# Side-chain edits in a minibinder against a SnoaL-like domain-containing protein

The site on this SnoaL-like domain-containing protein poses a problem of mixed chemistry. Leucines, valines, prolines and a phenylalanine lie beside polar and charged residues, so a binder must cover uneven nonpolar surface without stripping water from groups that it cannot pair.

Target sequence: MSDQPTAEAPIDYDRLMQANLTQVFGEHDAEKRLAAITTLYAPDAVLNEPERTAKGHAEINDAVSELLATLPPDFAFRAQGPAMGHHGIGILRWGSGPRDGASVVDGMDIAHFQGGVIHSLTVFLIAKP

Starting minibinder, 63 residues: NNNDKDKKRYLGLFFLYDKKTDELVDVKVETVRKKTKKDAAKHFKKKLKLYPDYKVQLAVFRI

Structure prediction before any mutation:
């Protein structure tokens, strides 16, 4: 008699992780970025970088502002293929460098999702061969 | 060797700008193993002398 499944909708890992890369890590306007963070991240989500952890939307926004301030304004982060995911864990490889140039630093984002939002994002920097 | 166990890897990014135009013309990348970010930054700052014809912005990240 059930006319609809009650299972959660599948997580679109690629859409969500691409949105995070462009709308959070690629957004220099702190107010626009905070709006995107509020949409993409749980209120108590954590961002784990190699040297620091930021918890909650405001701290995550500040951590990204600090990162972007260390980089040239035309430095861009670009996905290297689609994200993959299963069991609430998504992985996205990315490169970074001048907008019109080759990647000079690669990285990987690993996200834990619950309820369609990011509960943790862990960032690895990957040395190029 | 205790020094090796305490060291971390750090990435140094040297953003090279043309002094006249302020355009970014190149990015140089180096890695180093040091105990702290402060030690890595000191190491990379000594390398600034390799780029005397440029205005250089340095960024340091742990990897």

The binder meets the site with three strands, adjoining loops and a helix. All structures and binding effects described here are computed, and none is measured. Each candidate is made from the best design so far, the parent, and compared with it. Residues belong to the binder unless assigned to the target.

## 1. Phe15 to Tyr

Changing Phe15 to Tyr in the first strand weakens the modelled interaction. The parent's ring rests against target Leu71, Pro72 and Phe75, where a hydroxyl may be costly to bury. This remains an inference, because the candidate cannot be placed reliably.

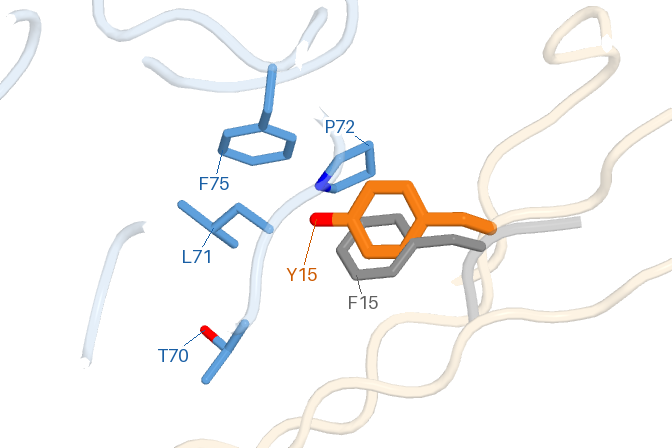
Phe15 to Tyr, with the old side chain gray, the new one orange, and target Thr70, Leu71, Pro72 and Phe75 blue. Here and below, any dashes link polar atoms that lie close in one sampled model; some don't hold up in repeat predictions, and the text doesn't count them.

## 2. Gln57 to Leu

Gln57 to Leu, in the third strand, is predicted to be neutral and is not kept. A hydrogen bond to the backbone of target Thr70 gives way to nonpolar contact with target Pro72, while Tyr17 and Leu24 lose touch with that proline. Gains and losses plausibly cancel.

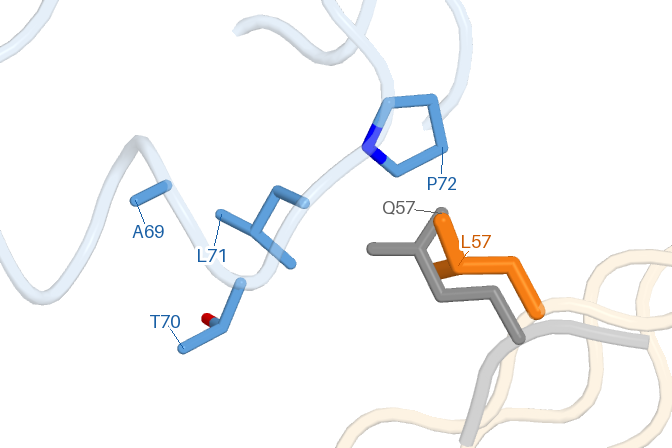
Gln57 to Leu beside target Thr70, Leu71 and Pro72.

## 3. Arg9 to Ile, Phe15 to Leu and Phe61 to Leu

With Arg9 to Ile, Phe15 to Leu and Phe61 to Leu, the modelled interaction gets much weaker. In the parent, Arg9 only grazes target Ala127, whereas Phe15 covers target Leu71, Pro72 and Phe75, and Phe61 covers target Leu67, Leu71 and Leu125. Removing both rings may leave this surface underfilled, but no dependable pose emerges and no edit is isolated.

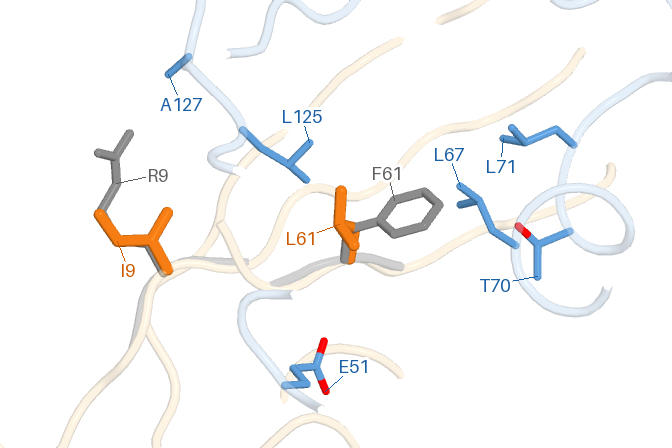
Phe61 to Leu and Arg9 to Ile, overlaid on the parent's pose near target Leu67, Leu71, Leu125 and Ala127.

## 4. Leu24 to Ile

The loop edit Leu24 to Ile leaves predicted binding about level, so the parent stands. Isoleucine retains the contact with target Pro72 and gives up the one with target Pro98, which suggests that the latter is dispensable here.

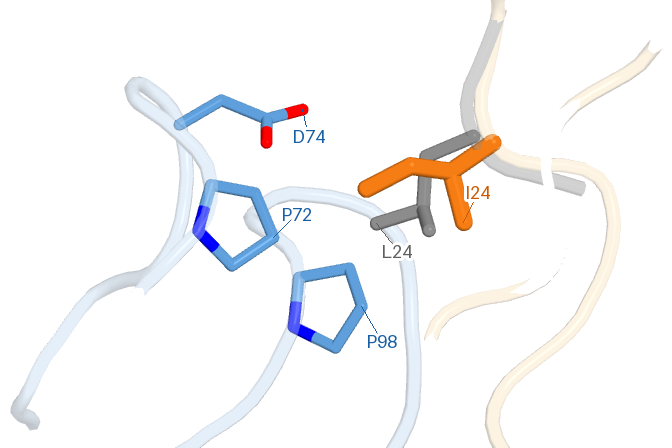
Leu24 to Ile with target Pro72, Asp74 and Pro98.

## 5. Leu13 to Ile

In the first strand, Leu13 to Ile is predicted to be deleterious. Leucine lies against target Val105, while the candidate's placement is uncertain. Since both isomers are hydrophobic, shape is the likelier cause: isoleucine branches closer to the backbone.

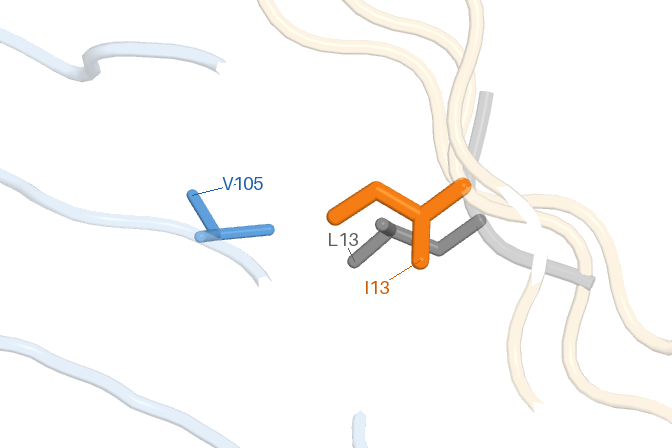
Leu13 to Ile next to target Val105.

## 6. His43 to Asp and Arg62 to Met

Together, His43 to Asp and Arg62 to Met strengthen the modelled interaction, and both are carried forward. Position 43, in the helix, has no persistent target contact before or after. In the third strand, Met62 keeps arginine's contacts with target Pro50 and Glu51, including a backbone hydrogen bond to the glutamate. An uncharged chain may suit the proline better, but the unchanged contacts neither explain the gain nor assign it to either edit.

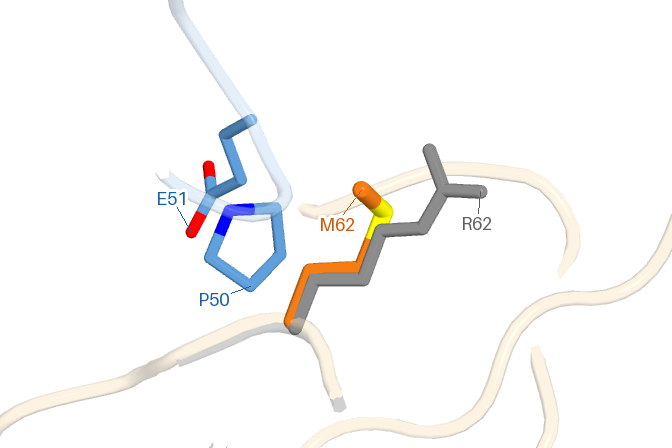
Arg62 to Met beside target Pro50 and Glu51.

## 7. Phe61 to Met and Ile63 to Val

Pairing Phe61 to Met with Ile63 to Val is predicted to be strongly deleterious. Phe61 spans target Leu67, Leu71 and Leu125, and the terminal Ile63 also meets target Leu125. A flexible methionine and a shorter valine may cover these leucines poorly, although the candidate has no trustworthy pose to confirm this.

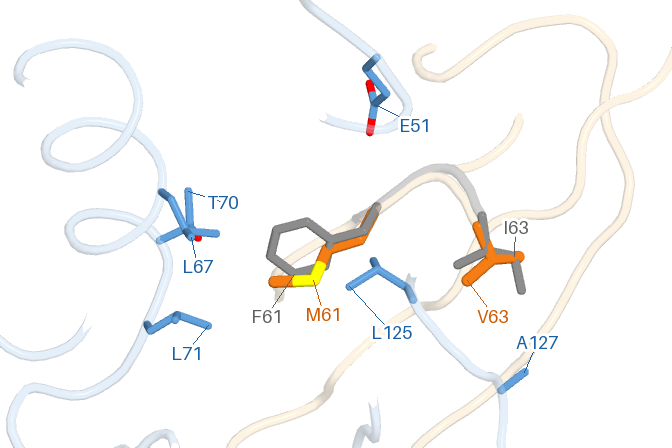
Phe61 to Met and Ile63 to Val near target Leu67, Leu71 and Leu125.

## 8. Phe15 to Val, Ala59 to Arg and Phe61 to Leu

The modelled interaction weakens sharply with Phe15 to Val, Ala59 to Arg and Phe61 to Leu. Both rings that meet target Leu71 disappear, and a long, charged chain replaces an alanine that just brushes target Thr70. With the binding geometry unresolved, lost packing and crowding are both possible causes.

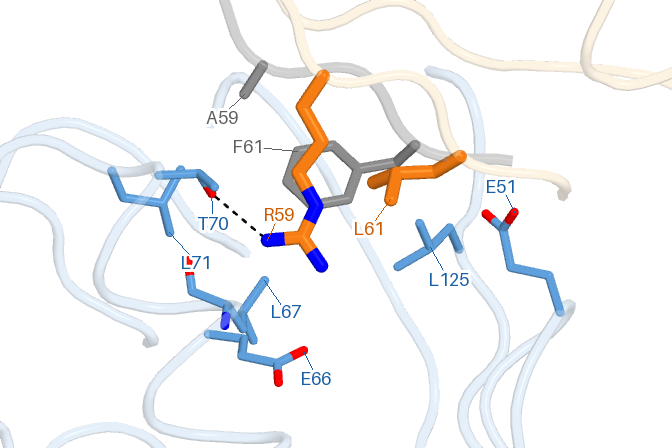
Phe61 to Leu and Ala59 to Arg with target Glu66, Leu67, Thr70, Leu71 and Leu125.

## 9. Val27 to Phe and Ala59 to Ser

Val27 to Phe with Ala59 to Ser makes predicted binding much weaker. Val27, in the second strand, sits against target Pro98 and Val104, where a ring may be too large. Serine meanwhile adds polarity near target Thr70. The candidate is not reliably positioned, and the effects cannot be separated.

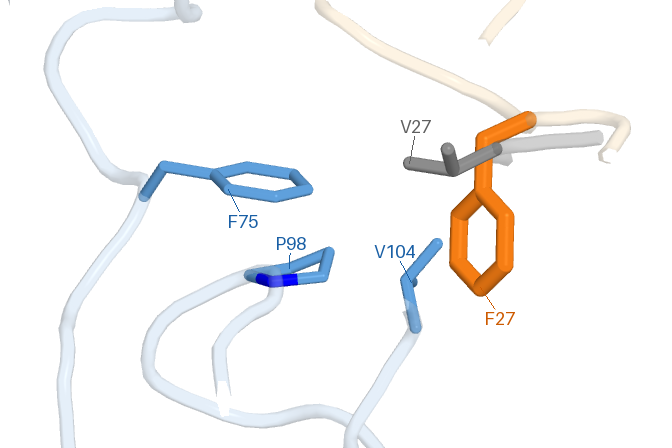
Val27 to Phe near target Phe75, Pro98 and Val104.

## 10. Val27 to Phe and Val29 to Met

Combining Val27 to Phe and Val29 to Met is predicted to be highly deleterious. Both valines contact target Val104 in the parent, and enlarging them leaves no convincing pose. Phe27, shared with the previous candidate, is a natural suspect, but neither candidate tests it alone.

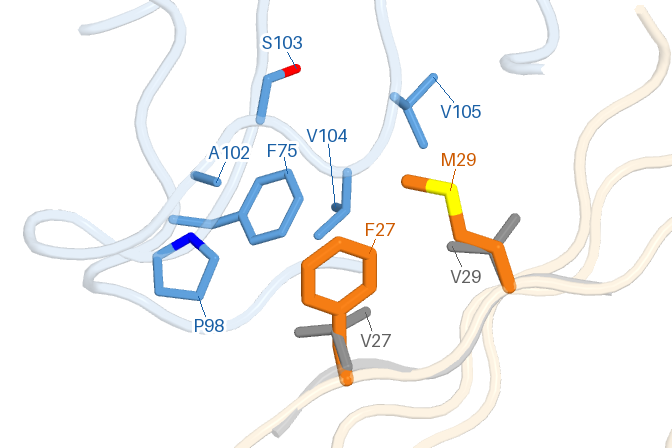
Val27 to Phe and Val29 to Met, superimposed on the parent's pose by target Pro98, Val104 and Val105.

## 11. Leu24 to Val

With Leu24 to Val, the modelled interaction gets stronger, and this candidate becomes the parent. Valine keeps target Pro72 and releases target Pro98, just as the neutral isoleucine does, so the contacts do not explain the gain. The loop may simply accommodate a smaller side chain more easily.

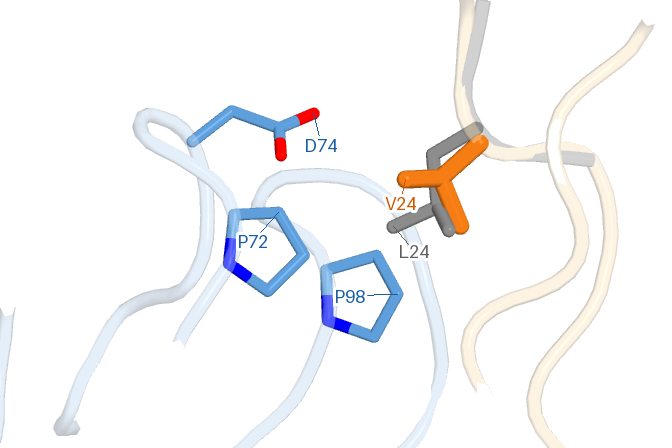
Leu24 to Val with target Pro72, Asp74 and Pro98.

## 12. Gln57 to Phe

Gln57 to Phe is predicted to be deleterious in this parent. The ring lies across target Thr70, Leu71 and Pro72 but cannot form glutamine's hydrogen bond to the target backbone. Its neighbours also adjust: Phe15 loses target Leu71, Val24 trades target Pro72 for target Pro98, and Leu13 gains target Phe75. The new packing apparently fails to repay the losses.

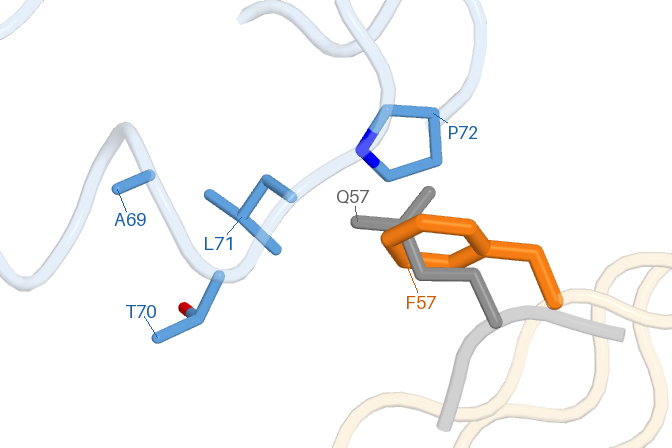
Gln57 to Phe beside target Thr70, Leu71 and Pro72.

## 13. Val27 to Ala

Changing Val27 to Ala greatly weakens the modelled interaction. Alanine lacks the branches with which valine reaches target Pro98 and Val104, and the binder's placement becomes uncertain. This single edit suggests that valine's bulk matters, whether for the interface or for the strand itself.

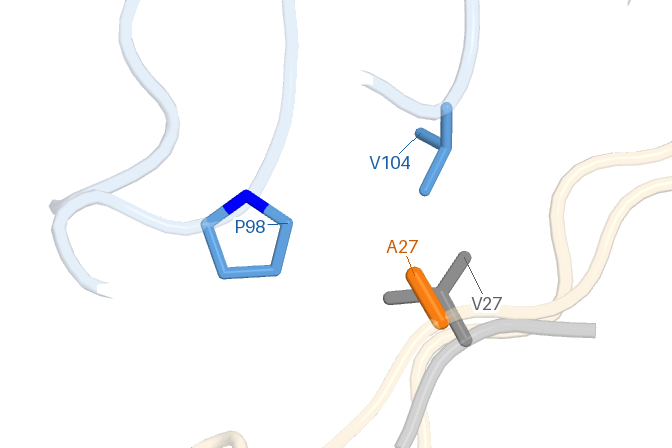
Val27 to Ala next to target Pro98 and Val104.

## 14. Ile63 to Leu

At the C terminus, Ile63 to Leu is predicted to be beneficial and is retained. Leucine keeps the contact with target Leu125 and also reaches target Ala127. Moving the branch outward probably covers more nonpolar surface with the same volume.

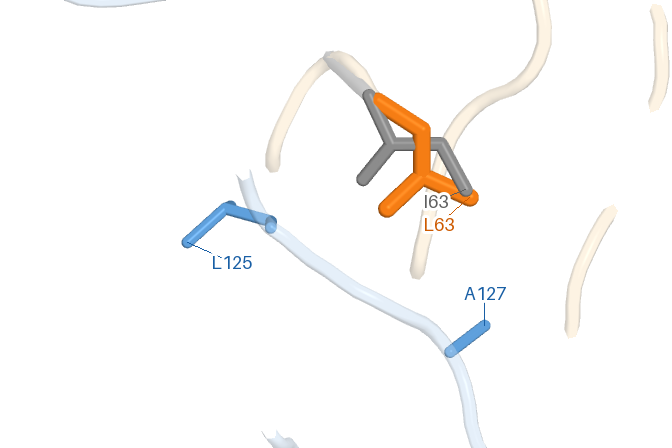
Ile63 to Leu with target Leu125 and Ala127.

## 15. Lys37 to Arg

The helix edit Lys37 to Arg is predicted to be neutral, and lysine stays. Arginine preserves the salt bridge to target Glu51 but loses lysine's packing against it, while Ala59 settles onto target Thr70. Either positive side chain appears adequate.

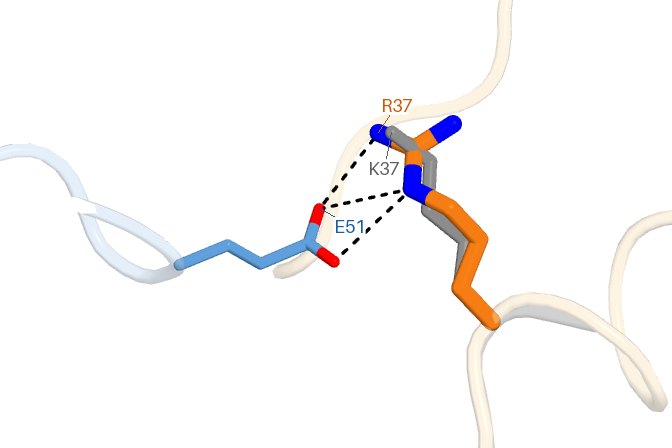
Lys37 to Arg beside target Glu51.

## 16. Val29 to Asn and Phe61 to Leu

Val29 to Asn with Phe61 to Leu leaves the modelled interaction essentially unchanged, and the parent is retained. Position 29 exchanges a glancing contact with target Val104 for one with target Lys128. Leu61 holds target Leu125 but no longer reaches target Leu67 or Leu71. New packing of Gln57 against target Pro72 and Ala59 against target Thr70 may compensate.

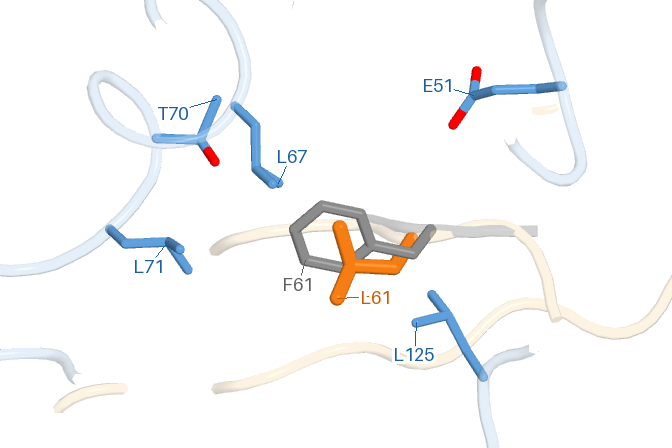
Phe61 to Leu near target Leu67, Leu71 and Leu125.

## 17. Leu11 to Arg, Val27 to Ala and Ala59 to Thr

Predicted binding becomes far weaker with Leu11 to Arg, Val27 to Ala and Ala59 to Thr. No clear pose remains. Ala27 could suffice, given its effect alone, so the cost of a charge where Leu11 meets target Val105, or of threonine near target Thr70 and Leu71, is unknown.

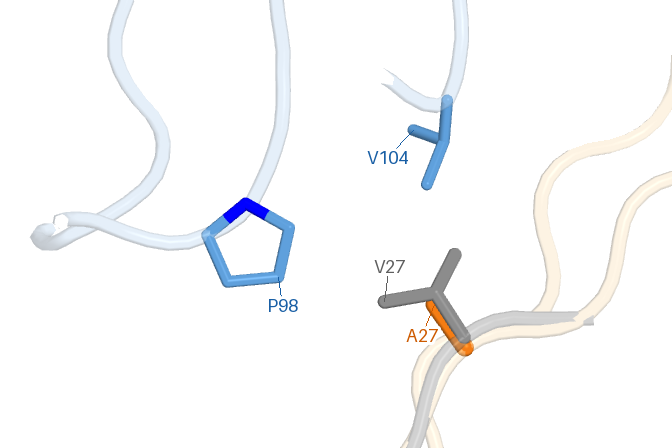
Val27 to Ala, laid onto the parent's pose beside target Pro98 and Val104.

## 18. Ala59 to Met

Ala59 to Met, in the third strand, is predicted to be strongly deleterious. Alanine only skims target Thr70 and Leu71, yet the methionine candidate cannot be placed with confidence. Light contact need not mean spare room, and the strand may run too close to the target for a long side chain.

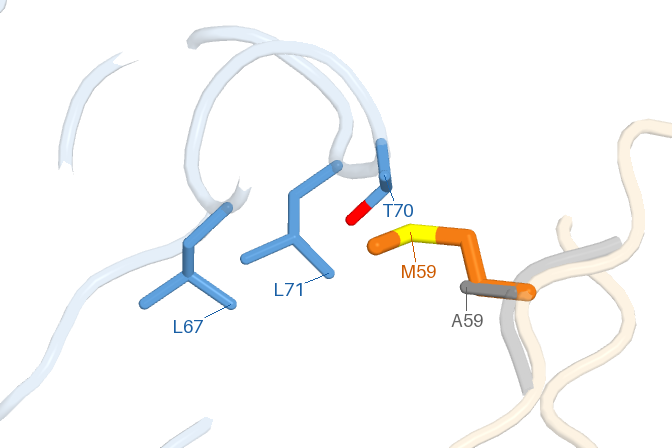
Ala59 to Met, overlaid on the parent's pose with target Leu67, Thr70 and Leu71.

## 19. Val29 to Asn, Gln57 to Phe and Phe61 to Leu

When Val29 to Asn, Gln57 to Phe and Phe61 to Leu are combined, the modelled interaction gets stronger, and all three are kept. Phe57 trades the hydrogen bond for packing across target Thr70, Leu71 and Pro72. Leu61 retains only target Leu125, and Asn29 grazes target Lys128 and Pro129. Elsewhere, Tyr17 gains a hydrogen bond to target Asp74, Leu13 reaches target Val104, Phe15 exchanges target Leu71 for target Pro98, and Val24 leaves target Pro72.

Phe57 alone is predicted to be deleterious in an earlier parent, and the other two edits together neutral, so the effects appear to depend on context. Removing the ring at position 61 may let one at position 57 settle over target Leu71, although contributions from Asn29 or the intervening Leu63 cannot be excluded.

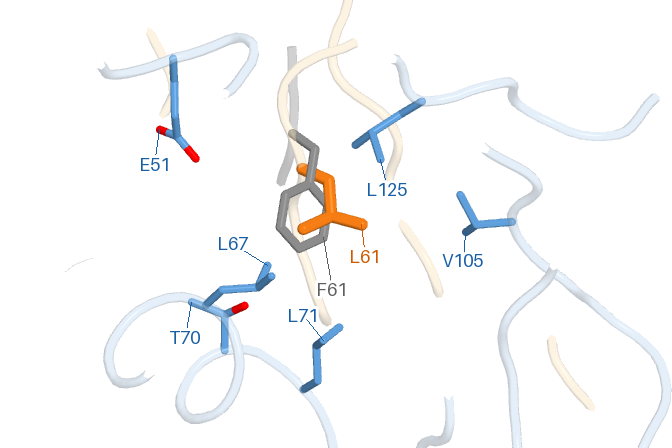
Phe61 to Leu among target Leu67, Thr70, Leu71, Val105 and Leu125.

## What the target wants from a binder

Candidate 19 is the best design overall, with a confidently modelled interface and far stronger predicted binding than the start. It carries Val24, Asn29, Asp43, Phe57, Leu61, Met62 and Leu63.

Final sequence: NNNDKDKKRYLGLFFLYDKKTDEVVDVKNETVRKKTKKDAAKDFKKKLKLYPDYKVFLAVLML

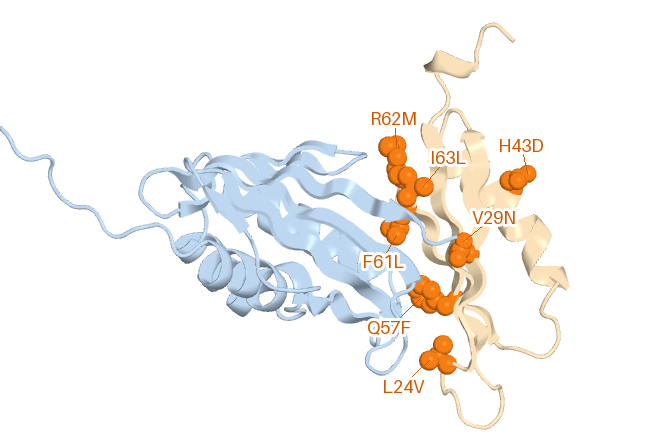
The final complex, with the target pale blue, the binder pale orange and side chains that differ from the start as orange spheres.

The predictions favor a closely fitted nonpolar face. Leu11 and Leu13 cover target Val105, Phe15 lies against target Pro72, Phe75 and Pro98, and Val27 meets target Pro98 and Val104, with a compact valine in the loop at position 24. Phe57 suits target Thr70, Leu71 and Pro72 when accompanied by Leu61 and Asn29. Leu61 and Leu63 share target Leu125, with Leu63 extending to target Ala127. Met62, introduced together with Asp43, lies along target Pro50 and Glu51. Polar pairing comes from a positive residue at position 37 opposite target Glu51, and from Tyr17 opposite target Asp74.

The predictions disfavor tyrosine at position 15, isoleucine at 13, alanine at 27 and methionine at 59, where alanine remains the safest choice. Combined edits also argue, less directly, against a ring at position 27, an aliphatic residue at 15, and Met61 paired with Val63. Overall, they favor matching the size and branching of each side chain to the target and to its neighbours over simply adding hydrophobic bulk.